# Side-chain swaps in a nanobody directed at a Sphingomonas solaris protein

The target was a nucleotidyltransferase domain-containing protein from Sphingomonas solaris.

Target sequence: MLRRSPDPCAAVTFGAMCEQIKTAIAESLKSHPSVASAWGFGSFFRGEDYHDIDILVVIEATNGRLLDISRAIRTTLLRIEHTIGTSIDLIILTETEFESRPLRDMDQLVRITA

Starting nanobody (the binder), numbered sequentially along its chain: QVQLQESGGGLVQAGGSLRLSCAASGRTFSDYAMGWFRQAPGKEREFVATVFARRDITVYADFVKGRFTLSRDNAKNMVYLQMNSLKPEDTAVYYCGALRAGINSVILGEYAYWGQGTQVTVSS

A model of the two together, with the target as the first chain:
């Protein structure tokens, strides 16, 4: 991209649908206080042909119930899949893994306010 | 169900290299996220590296990034961990693990399938 907006959802013709999906995910994650941040990436958030919607959820590294938290987040996002009619490909990292910048798209993540 | 078998462990001097291999059985190998964990005596099994299912994404634990490289060969149903610049603190049993199909995570409790482990010993 020669020029990038801070939020590609706002800049493309898919913007209304993209913003609706961002909002739905952000609202659903409010019930999960251990979520530190959530991010969109991949072809959907670049406005390209897609098969699923790529979502990264970052959870607090100091929480001792990581497995239970992970399962609860997956359950929450499964309900959103039904509503939006598209699969969510979910990655869950702790803050520790996230800080290592493990994704190729780290500079292109679209923030989904948690 | 997937079955996993590790190989390539052994004794190596500090600064040396080893390549661990994990052979997997199953028809849809590429549908499984695959990774390595390690466990030193008296410690909990800890995350080392994972390559995600259906994605060209690899995640490394902070302490091993830059020294270890994880790769996947779907044609051979193999996952490899290239370990360079080995240190005595890398001494552990290394376990190959896999998640259930469609799940991508670094969280230990989500891994459903495990190999028997291969010992890596790094001497000073």
């Amino acid at each position: 991209m020669l020029r990038r907006s801070p939020d590609p959802c706002a800049a493309v013709t898919f913007g209304a649908m993209c913003e609706q999906i961002k909002t739905a995910i952000a609202e659903s994650l409010k019930s999960h206080p251990s979520v530190a941040s959530a991010w969109g990436f991949g072809s959907f958030f670049r406005g390209e042909d897609y098969h699923d919607i790529d979502i990264l959820v970052v959870i607090e590294a100091t929480n001792g119930r990581l497995l239970d938290i992970s399962r609860a987040i997956r359950t929450t996002l499964l309900r959103i899949e039904h509503t939006i009619g598209t699969s969510i490909d979910l990655i869950i990292l702790t803050e520790t893994e996230f800080e290592s910048r493990p994704l190729r798209d780290m500079d292109q993540l679209v923030r989904i306010t948690a | 169900q997937v079955q996993l078998q590790e190989s390539g462990g052994g004794l190596v001097q500090a600064g040396g290299s080893l390549r661990l291999s994990c052979a997997a059985s199953g028809r849809t190998f590429s549908d499984y996220a695959m990774g390595w964990f390690r466990q030193a005596p008296g410690k909990e099994r800890e995350f080392v590296a994972t390559v995600f299912a259906r994605r060209d994404i690899t995640v490394y634990a902070d302490f091993v990034k830059g020294r270890f490289t994880l790769s996947r060969d779907n044609a051979k149903n193999m996952v490899y961990l290239q370990m360079n610049s080995l240190k005595p603190e890398d001494t552990a049993v290394y376990y190959c693990g896999a998640l259930r199909a469609g799940i991508n995570s670094v969280i230990l409790g989500e891994y459903a399938y495990w190999g028997q482990g291969t010992q890596v010993t790094v001497s000073s």

Every structure and effect described here came from computational prediction, and none was measured.

## 1. Ile107→Gln

Ile107→Gln, in the binder's CDR3 loop, seemed to diminish predicted affinity. The swap replaced a branched hydrocarbon with a polar amide. Neither the starting nanobody nor the variant could be placed reliably on the target, so no contact explained the decline. The starting design remained the parent sequence, on which the next swap was made.

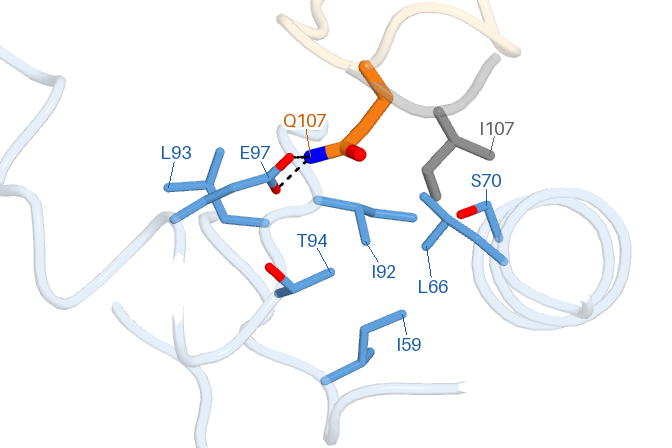
Binder Ile107→Gln, with the old side chain in gray, the new one in orange, and target residues including Leu66, Ser70 and Ile92 in blue. Each close-up shows one of several predicted models, with close polar atoms joined by dashes; the text follows the consensus of the predictions, so the two can differ.

## 2. Asn104→Lys

With Asn104→Lys in CDR3, the modelled complex appeared less stable than that of the parent sequence. A short amide that can both donate and accept hydrogen bonds gave way to a long, positively charged side chain. The binding geometry was uncertain before and after, and the swap was dropped.

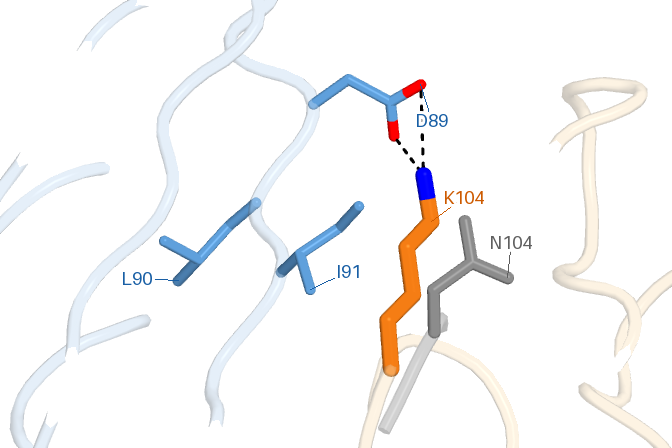
Binder Asn104→Lys, shown with target Asp89, Leu90 and Ile91.

## 3. Gly109→Lys

Versus the parent sequence, the Gly109→Lys variant was predicted to be the weaker binder. Lysine added bulk and charge to CDR3 and removed some of the backbone freedom that glycine allows. Without a dependable model of either complex, these effects could not be separated. Glycine was retained.

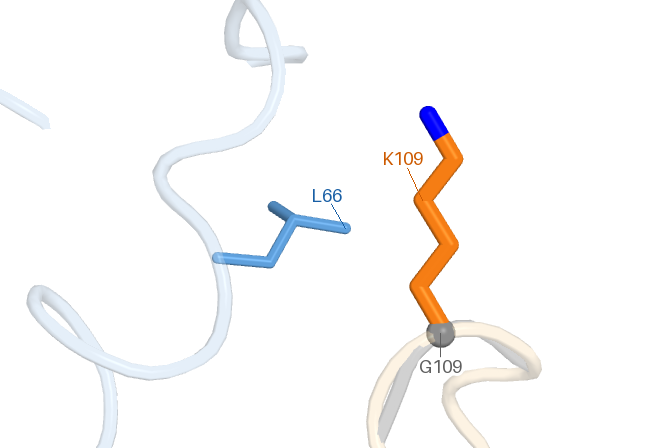
Binder Gly109→Lys with target Leu66, the earlier binder superimposed on the new pose.

## 4. Ser105→Gln

Ser105→Gln was computed to be unfavorable for binding the target. This CDR3 position stayed polar and neutral, but its small hydroxyl side chain became a longer, more flexible amide. Neither residue had an identifiable partner on the target, and the swap was not kept.

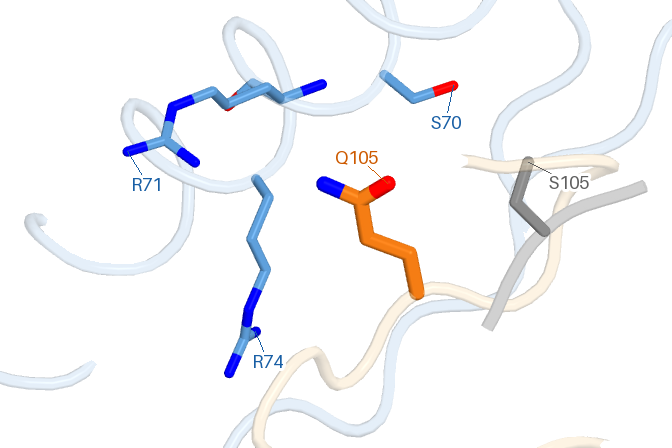
Binder Ser105→Gln with target Ser70, Arg71 and Arg74, the earlier binder overlaid on the new pose.

## 5. Val59→Ile

Val59→Ile, in the binder's CDR2 loop, seemed to lower predicted affinity. The change was conservative, adding one carbon to an already branched, nonpolar side chain. The nanobody's placement remained unresolved, so there was no basis for blaming a clash. Valine stayed.

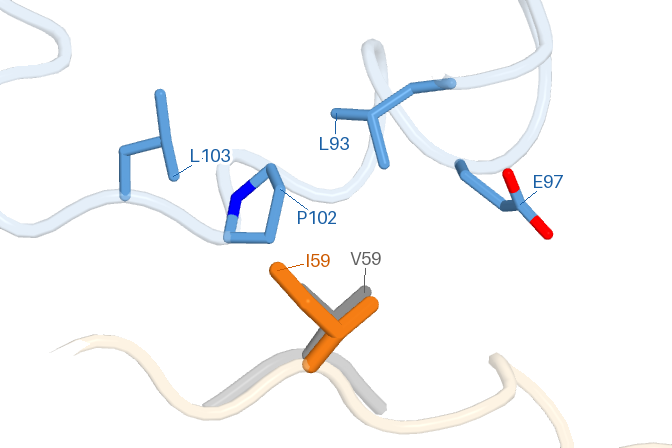
Binder Val59→Ile, shown with target Leu93, Glu97, Pro102 and Leu103.

## 6. Val59→Lys

Carrying Val59→Lys, the modelled complex appeared less stable than with the parent sequence. A flexible, charged side chain and a slightly larger hydrophobic one had now both fallen short of valine at this CDR2 site. No trustworthy contacts were available to say why, and lysine was discarded.

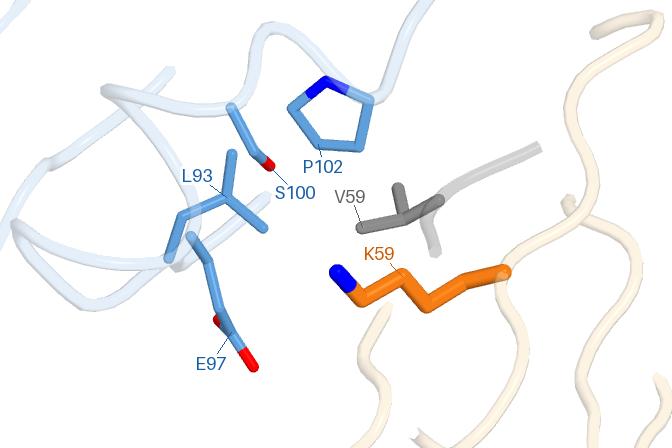
Binder Val59→Lys, drawn with target Leu93, Glu97, Ser100 and Pro102.

## 7. Ile107→Val

The Ile107→Val variant was expected to bind more weakly than the parent sequence. Unlike glutamine in step 1, valine preserved the nonpolar character of this CDR3 residue, so added polarity could not account for both losses. The orientation on the target was again uncertain, and isoleucine was retained.

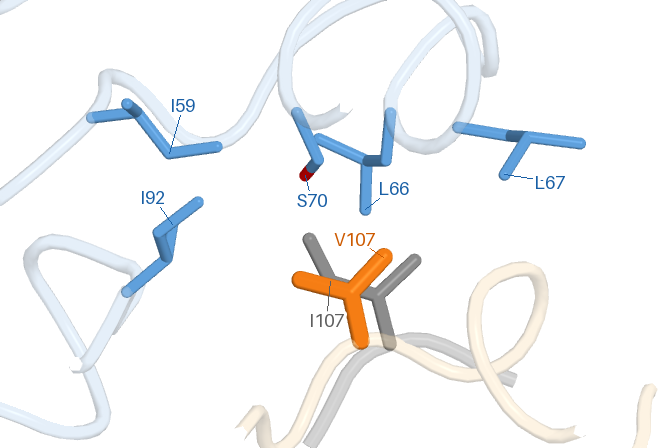
Binder Ile107→Val, with target residues including Leu66, Leu67 and Ile92.

## 8. Val106→Asn, Ile107→Val and Glu110→Ile

Together, Val106→Asn, Ile107→Val and Glu110→Ile were unfavorable for predicted binding. They made one CDR3 position polar, shortened the next and removed a negative charge from a third. Ile107→Val had already lost on its own, but with no settled interface the effects of the other two were unknown. None was carried forward.

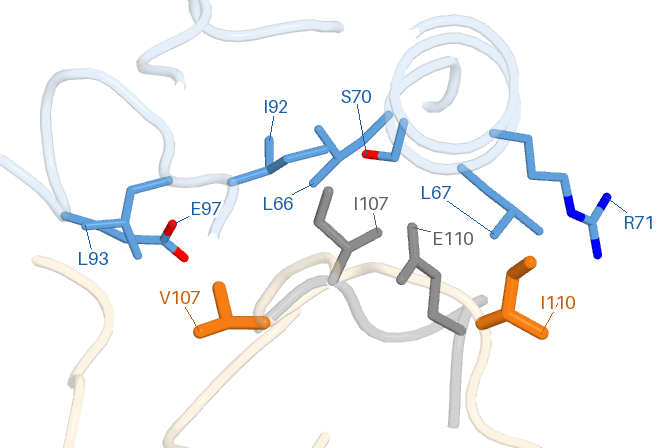
Binder Glu110→Ile and Ile107→Val, with target residues including Leu66, Leu67, Ser70 and Arg71.

## 9. Phe52→Asp, Ile57→Val and Gly109→Tyr

The combination of Phe52→Asp, Ile57→Val and Gly109→Tyr seemed to reduce computed affinity. CDR2 lost hydrophobic surface and gained a negative charge, while CDR3 acquired a large ring. The structures were too uncertain to assign the loss to any one swap, and the parent sequence stood.

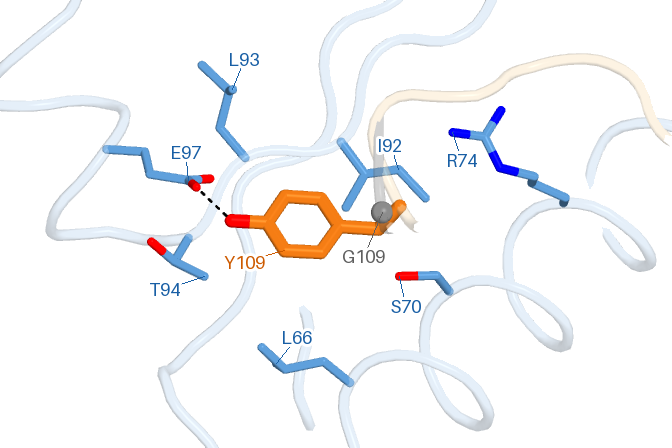
Binder Gly109→Tyr with target residues including Leu66, Ser70 and Arg74, the earlier binder superimposed on the new pose.

## 10. Val106→Lys

With Val106→Lys, the predicted complex looked less stable than that of the parent sequence. Lysine is much costlier to bury than valine, although the poorly defined binding mode left open whether this CDR3 position was buried at all. The swap was rejected.

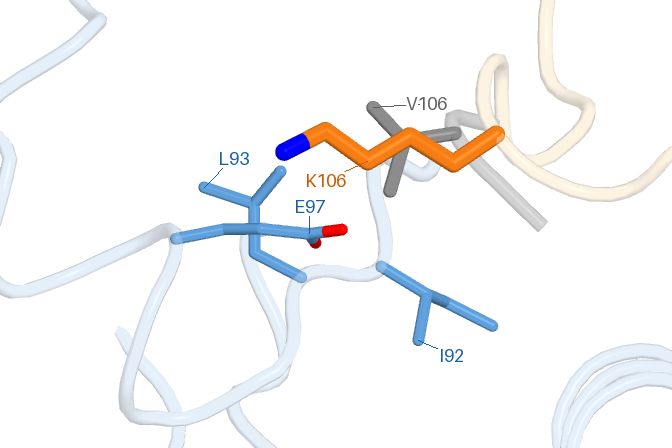
Binder Val106→Lys, shown with target Ile92, Leu93 and Glu97.

## 11. Phe52→Trp, Ile103→Phe and Glu110→Tyr

Against the parent sequence, the variant with Phe52→Trp, Ile103→Phe and Glu110→Tyr was modelled as the weaker binder. Each swap installed a larger, aromatic side chain, one in CDR2 and two in CDR3. The added ring surface produced no well-defined interface, and all three were dropped with their individual effects unknown.

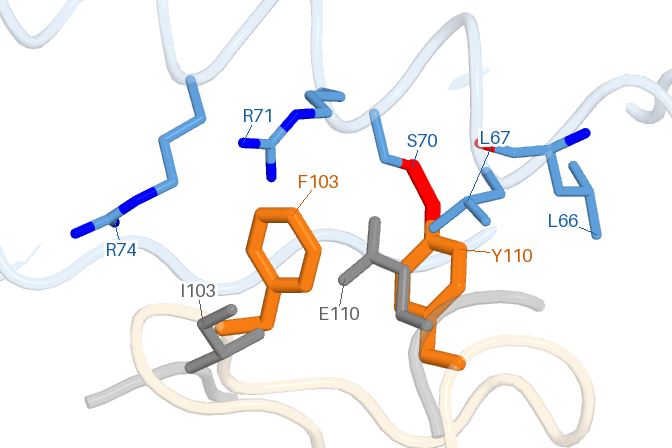
Binder Glu110→Tyr and Ile103→Phe, with target residues including Leu67, Ser70, Arg71 and Arg74.

## 12. Ile103→Val

Ile103→Val had essentially no effect on predicted binding. No contacts could be assigned to the original CDR3 isoleucine, whereas valine just grazed target Arg74. So marginal a contact presumably contributed little, and the parent sequence was left unchanged.

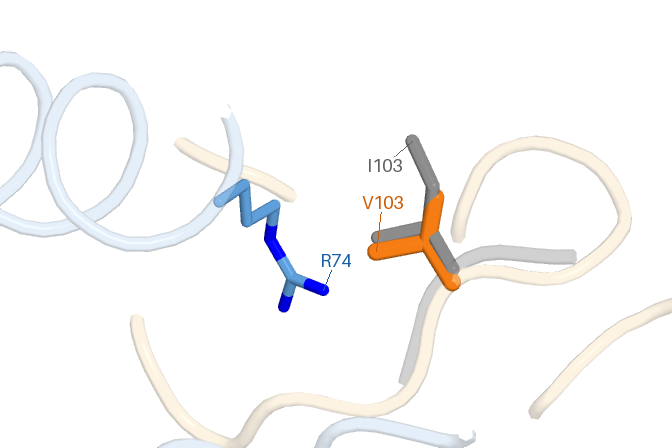
Binder Ile103→Val, shown with target Arg74.

## 13. Phe52→Val

Phe52→Val seemed to diminish predicted affinity. This step tested the CDR2 position alone, exchanging a flat aromatic ring for a small branched group. The result suggested that phenylalanine's size or shape was useful, though neither complex was defined well enough to show how. Phenylalanine was kept.

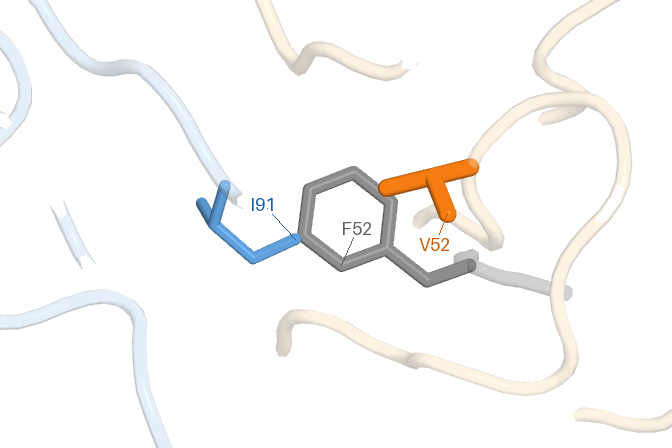
Binder Phe52→Val, drawn with target Ile91.

## 14. Ile103→Tyr

Carrying Ile103→Tyr, the modelled complex appeared far more stable than with the parent sequence. The nanobody, previously without a reliable placement, now took up a defined position in which CDR3 Tyr103 lay against Arg74 on a target helix.

An aromatic ring offers a broad face to arginine's long side chain and flat, charged tip, which may be why tyrosine did what isoleucine and valine had not. Phenylalanine had appeared here only alongside two other swaps, in step 11, so the roles of ring and hydroxyl could not be distinguished. The Tyr103 variant became the parent sequence.

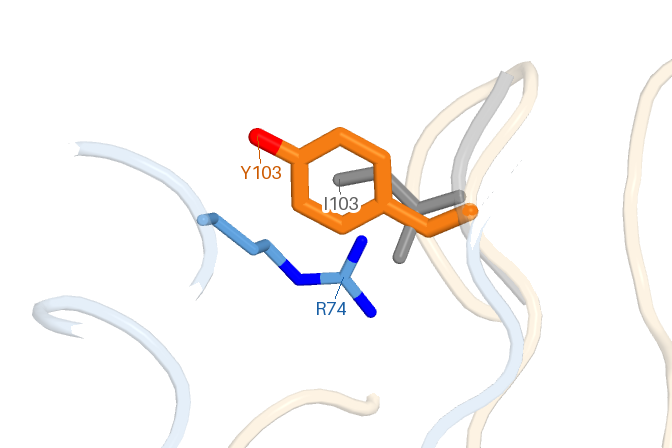
Binder Ile103→Tyr, shown with target Arg74.

## 15. Asp31→Thr, Ala101→Pro and Ser105→Thr

Versus the new parent sequence, the variant with Asp31→Thr, Ala101→Pro and Ser105→Thr was predicted to be the stronger binder. Binder positions 31 in CDR1 and 101 in CDR3 had no persistent target contact before or after. In CDR3, Ser105 had only brushed target Arg74 and Ile92, whereas Thr105 packed against Ile92 and hydrogen-bonded to its backbone. Threonine keeps serine's hydroxyl and adds a methyl group, plausibly suiting a strand residue that offers both polar backbone atoms and a hydrophobic side chain.

Elsewhere, binder Arg54 gained a salt bridge to target Asp52, and binder Glu110 came to rest against target Leu67. Binder Val106 lost its main-chain hydrogen bond with target Ile92. No swap was tested alone, and indirect effects, such as loop stiffening by proline, may have contributed. All three were carried forward.

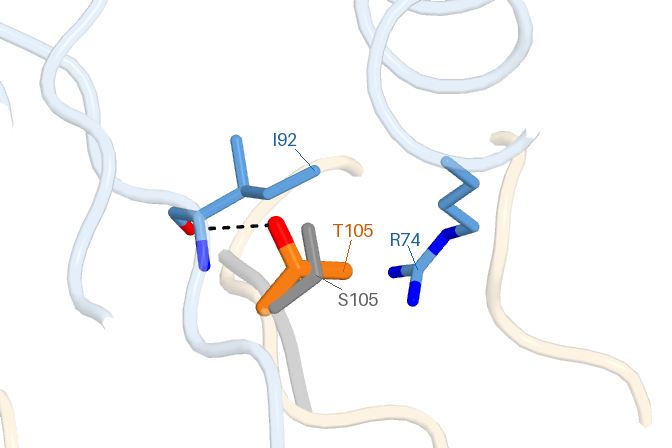
Binder Ser105→Thr, shown with target Arg74 and Ile92.

## 16. Asn104→Arg

Asn104→Arg was computed to be strongly unfavorable for binding. In the parent sequence, CDR3 Asn104 sat against target Ile91 and shared a backbone-to-backbone hydrogen bond with target Ile92. With arginine, the nanobody could no longer be positioned with confidence. Backbone pairing requires a close approach, which a long, charged side chain may have obstructed, a reading consistent with the loss for lysine in step 2. Asparagine was retained.

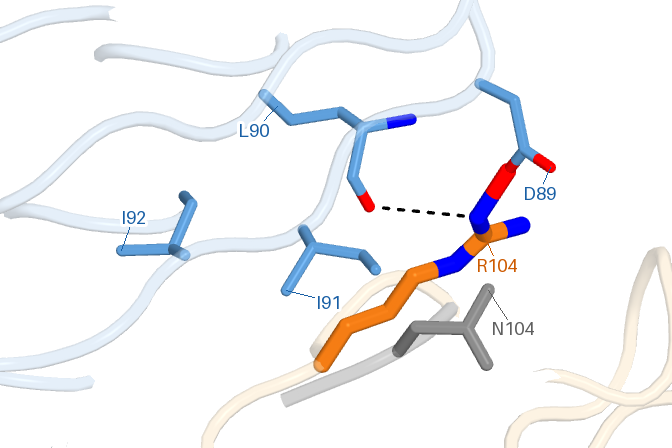
Binder Asn104→Arg, drawn with target Asp89, Leu90, Ile91 and Ile92.

## 17. Ala33→Gly

Ala33→Gly, in CDR1, seemed to enhance predicted affinity. Neither residue made lasting contact with the target, but binder Asn104 gained a hydrogen bond to the backbone of target Leu90. The benefit was therefore probably indirect. Removing a methyl group may have let the binding loops settle differently, although the contacts did not establish a mechanism. Gly33 joined the parent sequence.

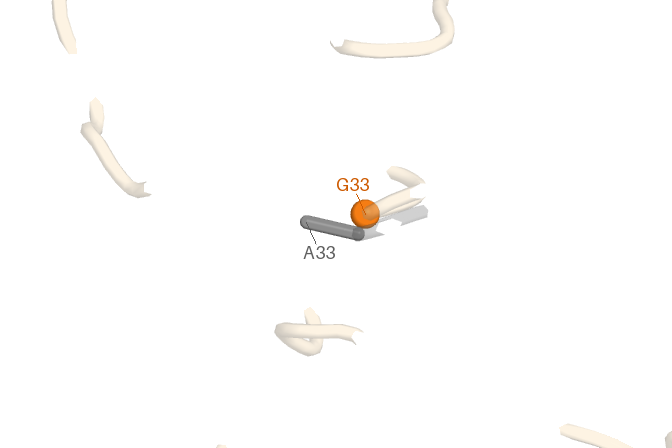
Binder Ala33→Gly, with no target residue near enough to be drawn.

## 18. Arg54→Lys, Arg55→Leu and Asn104→Gln

With Arg54→Lys, Arg55→Leu and Asn104→Gln, the modelled complex appeared less stable than that of the parent sequence. In CDR2, Lys54 preserved the salt bridges to target Asp52 and Asp89 and also packed against Asp89. Its neighbor Leu55 gave up arginine's salt bridge to target Asp54 for nonpolar contact with target Phe41 and Ile91.

In CDR3, Gln104 still touched target Ile91 and paired with the backbone of Ile92, but it lacked asparagine's hydrogen bonds to target Asp89 and the Leu90 backbone. Its extra methylene may have carried the amide out of register. Binder Glu110 also lost a salt bridge to target Arg74. The new packing apparently did not offset these polar losses, though no single swap could be held responsible. The set was discarded.

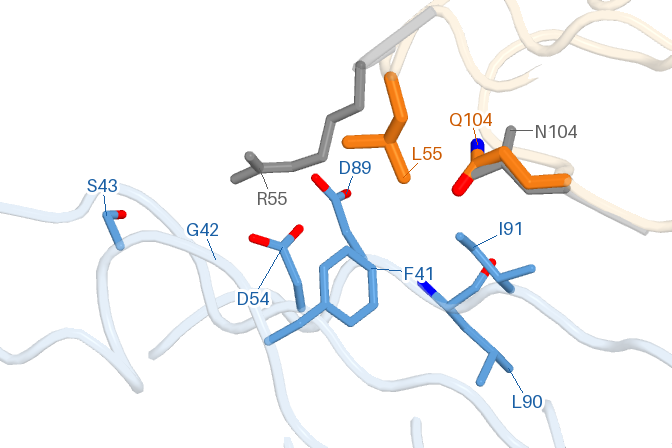
Binder Asn104→Gln and Arg55→Leu, with target residues including Phe41, Asp54, Asp89, Leu90 and Ile91.

## The final design and what the target favors

The best design was the one from step 17, which carried Asp31→Thr, Ala33→Gly, Ala101→Pro, Ile103→Tyr and Ser105→Thr. It was predicted to bind far better than the starting nanobody, and its interface was modelled with moderate confidence.

Final sequence: QVQLQESGGGLVQAGGSLRLSCAASGRTFSTYGMGWFRQAPGKEREFVATVFARRDITVYADFVKGRFTLSRDNAKNMVYLQMNSLKPEDTAVYYCGALRPGYNTVILGEYAYWGQGTQVTVSS

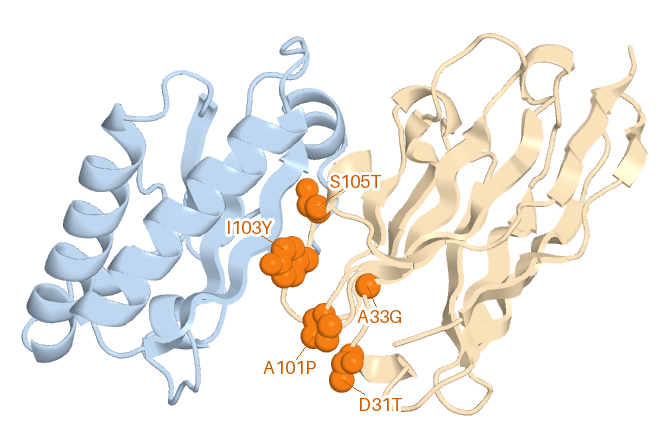
The whole final complex, with the target in pale blue, the binder in pale orange and the side chains that differ from the start as orange spheres.

The predictions favor a CDR3 that engages both the target strand around Ile92 and the helix bearing Arg74. That means tyrosine at binder position 103 to lie against the arginine, a compact asparagine at 104 to hydrogen-bond along the strand, and probably threonine at 105 to combine packing with a bond to the Ile92 backbone. Binder Glu110 suits the helix, where it met target Leu67, hydrogen-bonded to Ser70 and paired with Arg74.

In CDR2, the predictions favor positive side chains at 54 and 55, facing target Asp52, Asp89 and Asp54. They also favor keeping the surrounding residues nonpolar. Binder Phe52 rested on target Ile91, binder Ile57 on target Leu103 and binder Ile107 on target Leu66. Binder Val59 and Val106 both met target Leu93 and Glu97, and framework Phe47 also leaned on that glutamate. Among binder positions without such contacts, glycine is preferred at 33 and 109.

The predictions argue against long, positive side chains at binder position 104, lysine at 59, 106 or 109, and glutamine at 105 or 107. They also disfavor shrinking Phe52 or Ile107 and enlarging Val59. Most of these swaps were tried before the nanobody had a defined placement, so their structural causes remain uncertain. The clearest warning is against arginine at 104, where the binder's backbone pairs with the target's.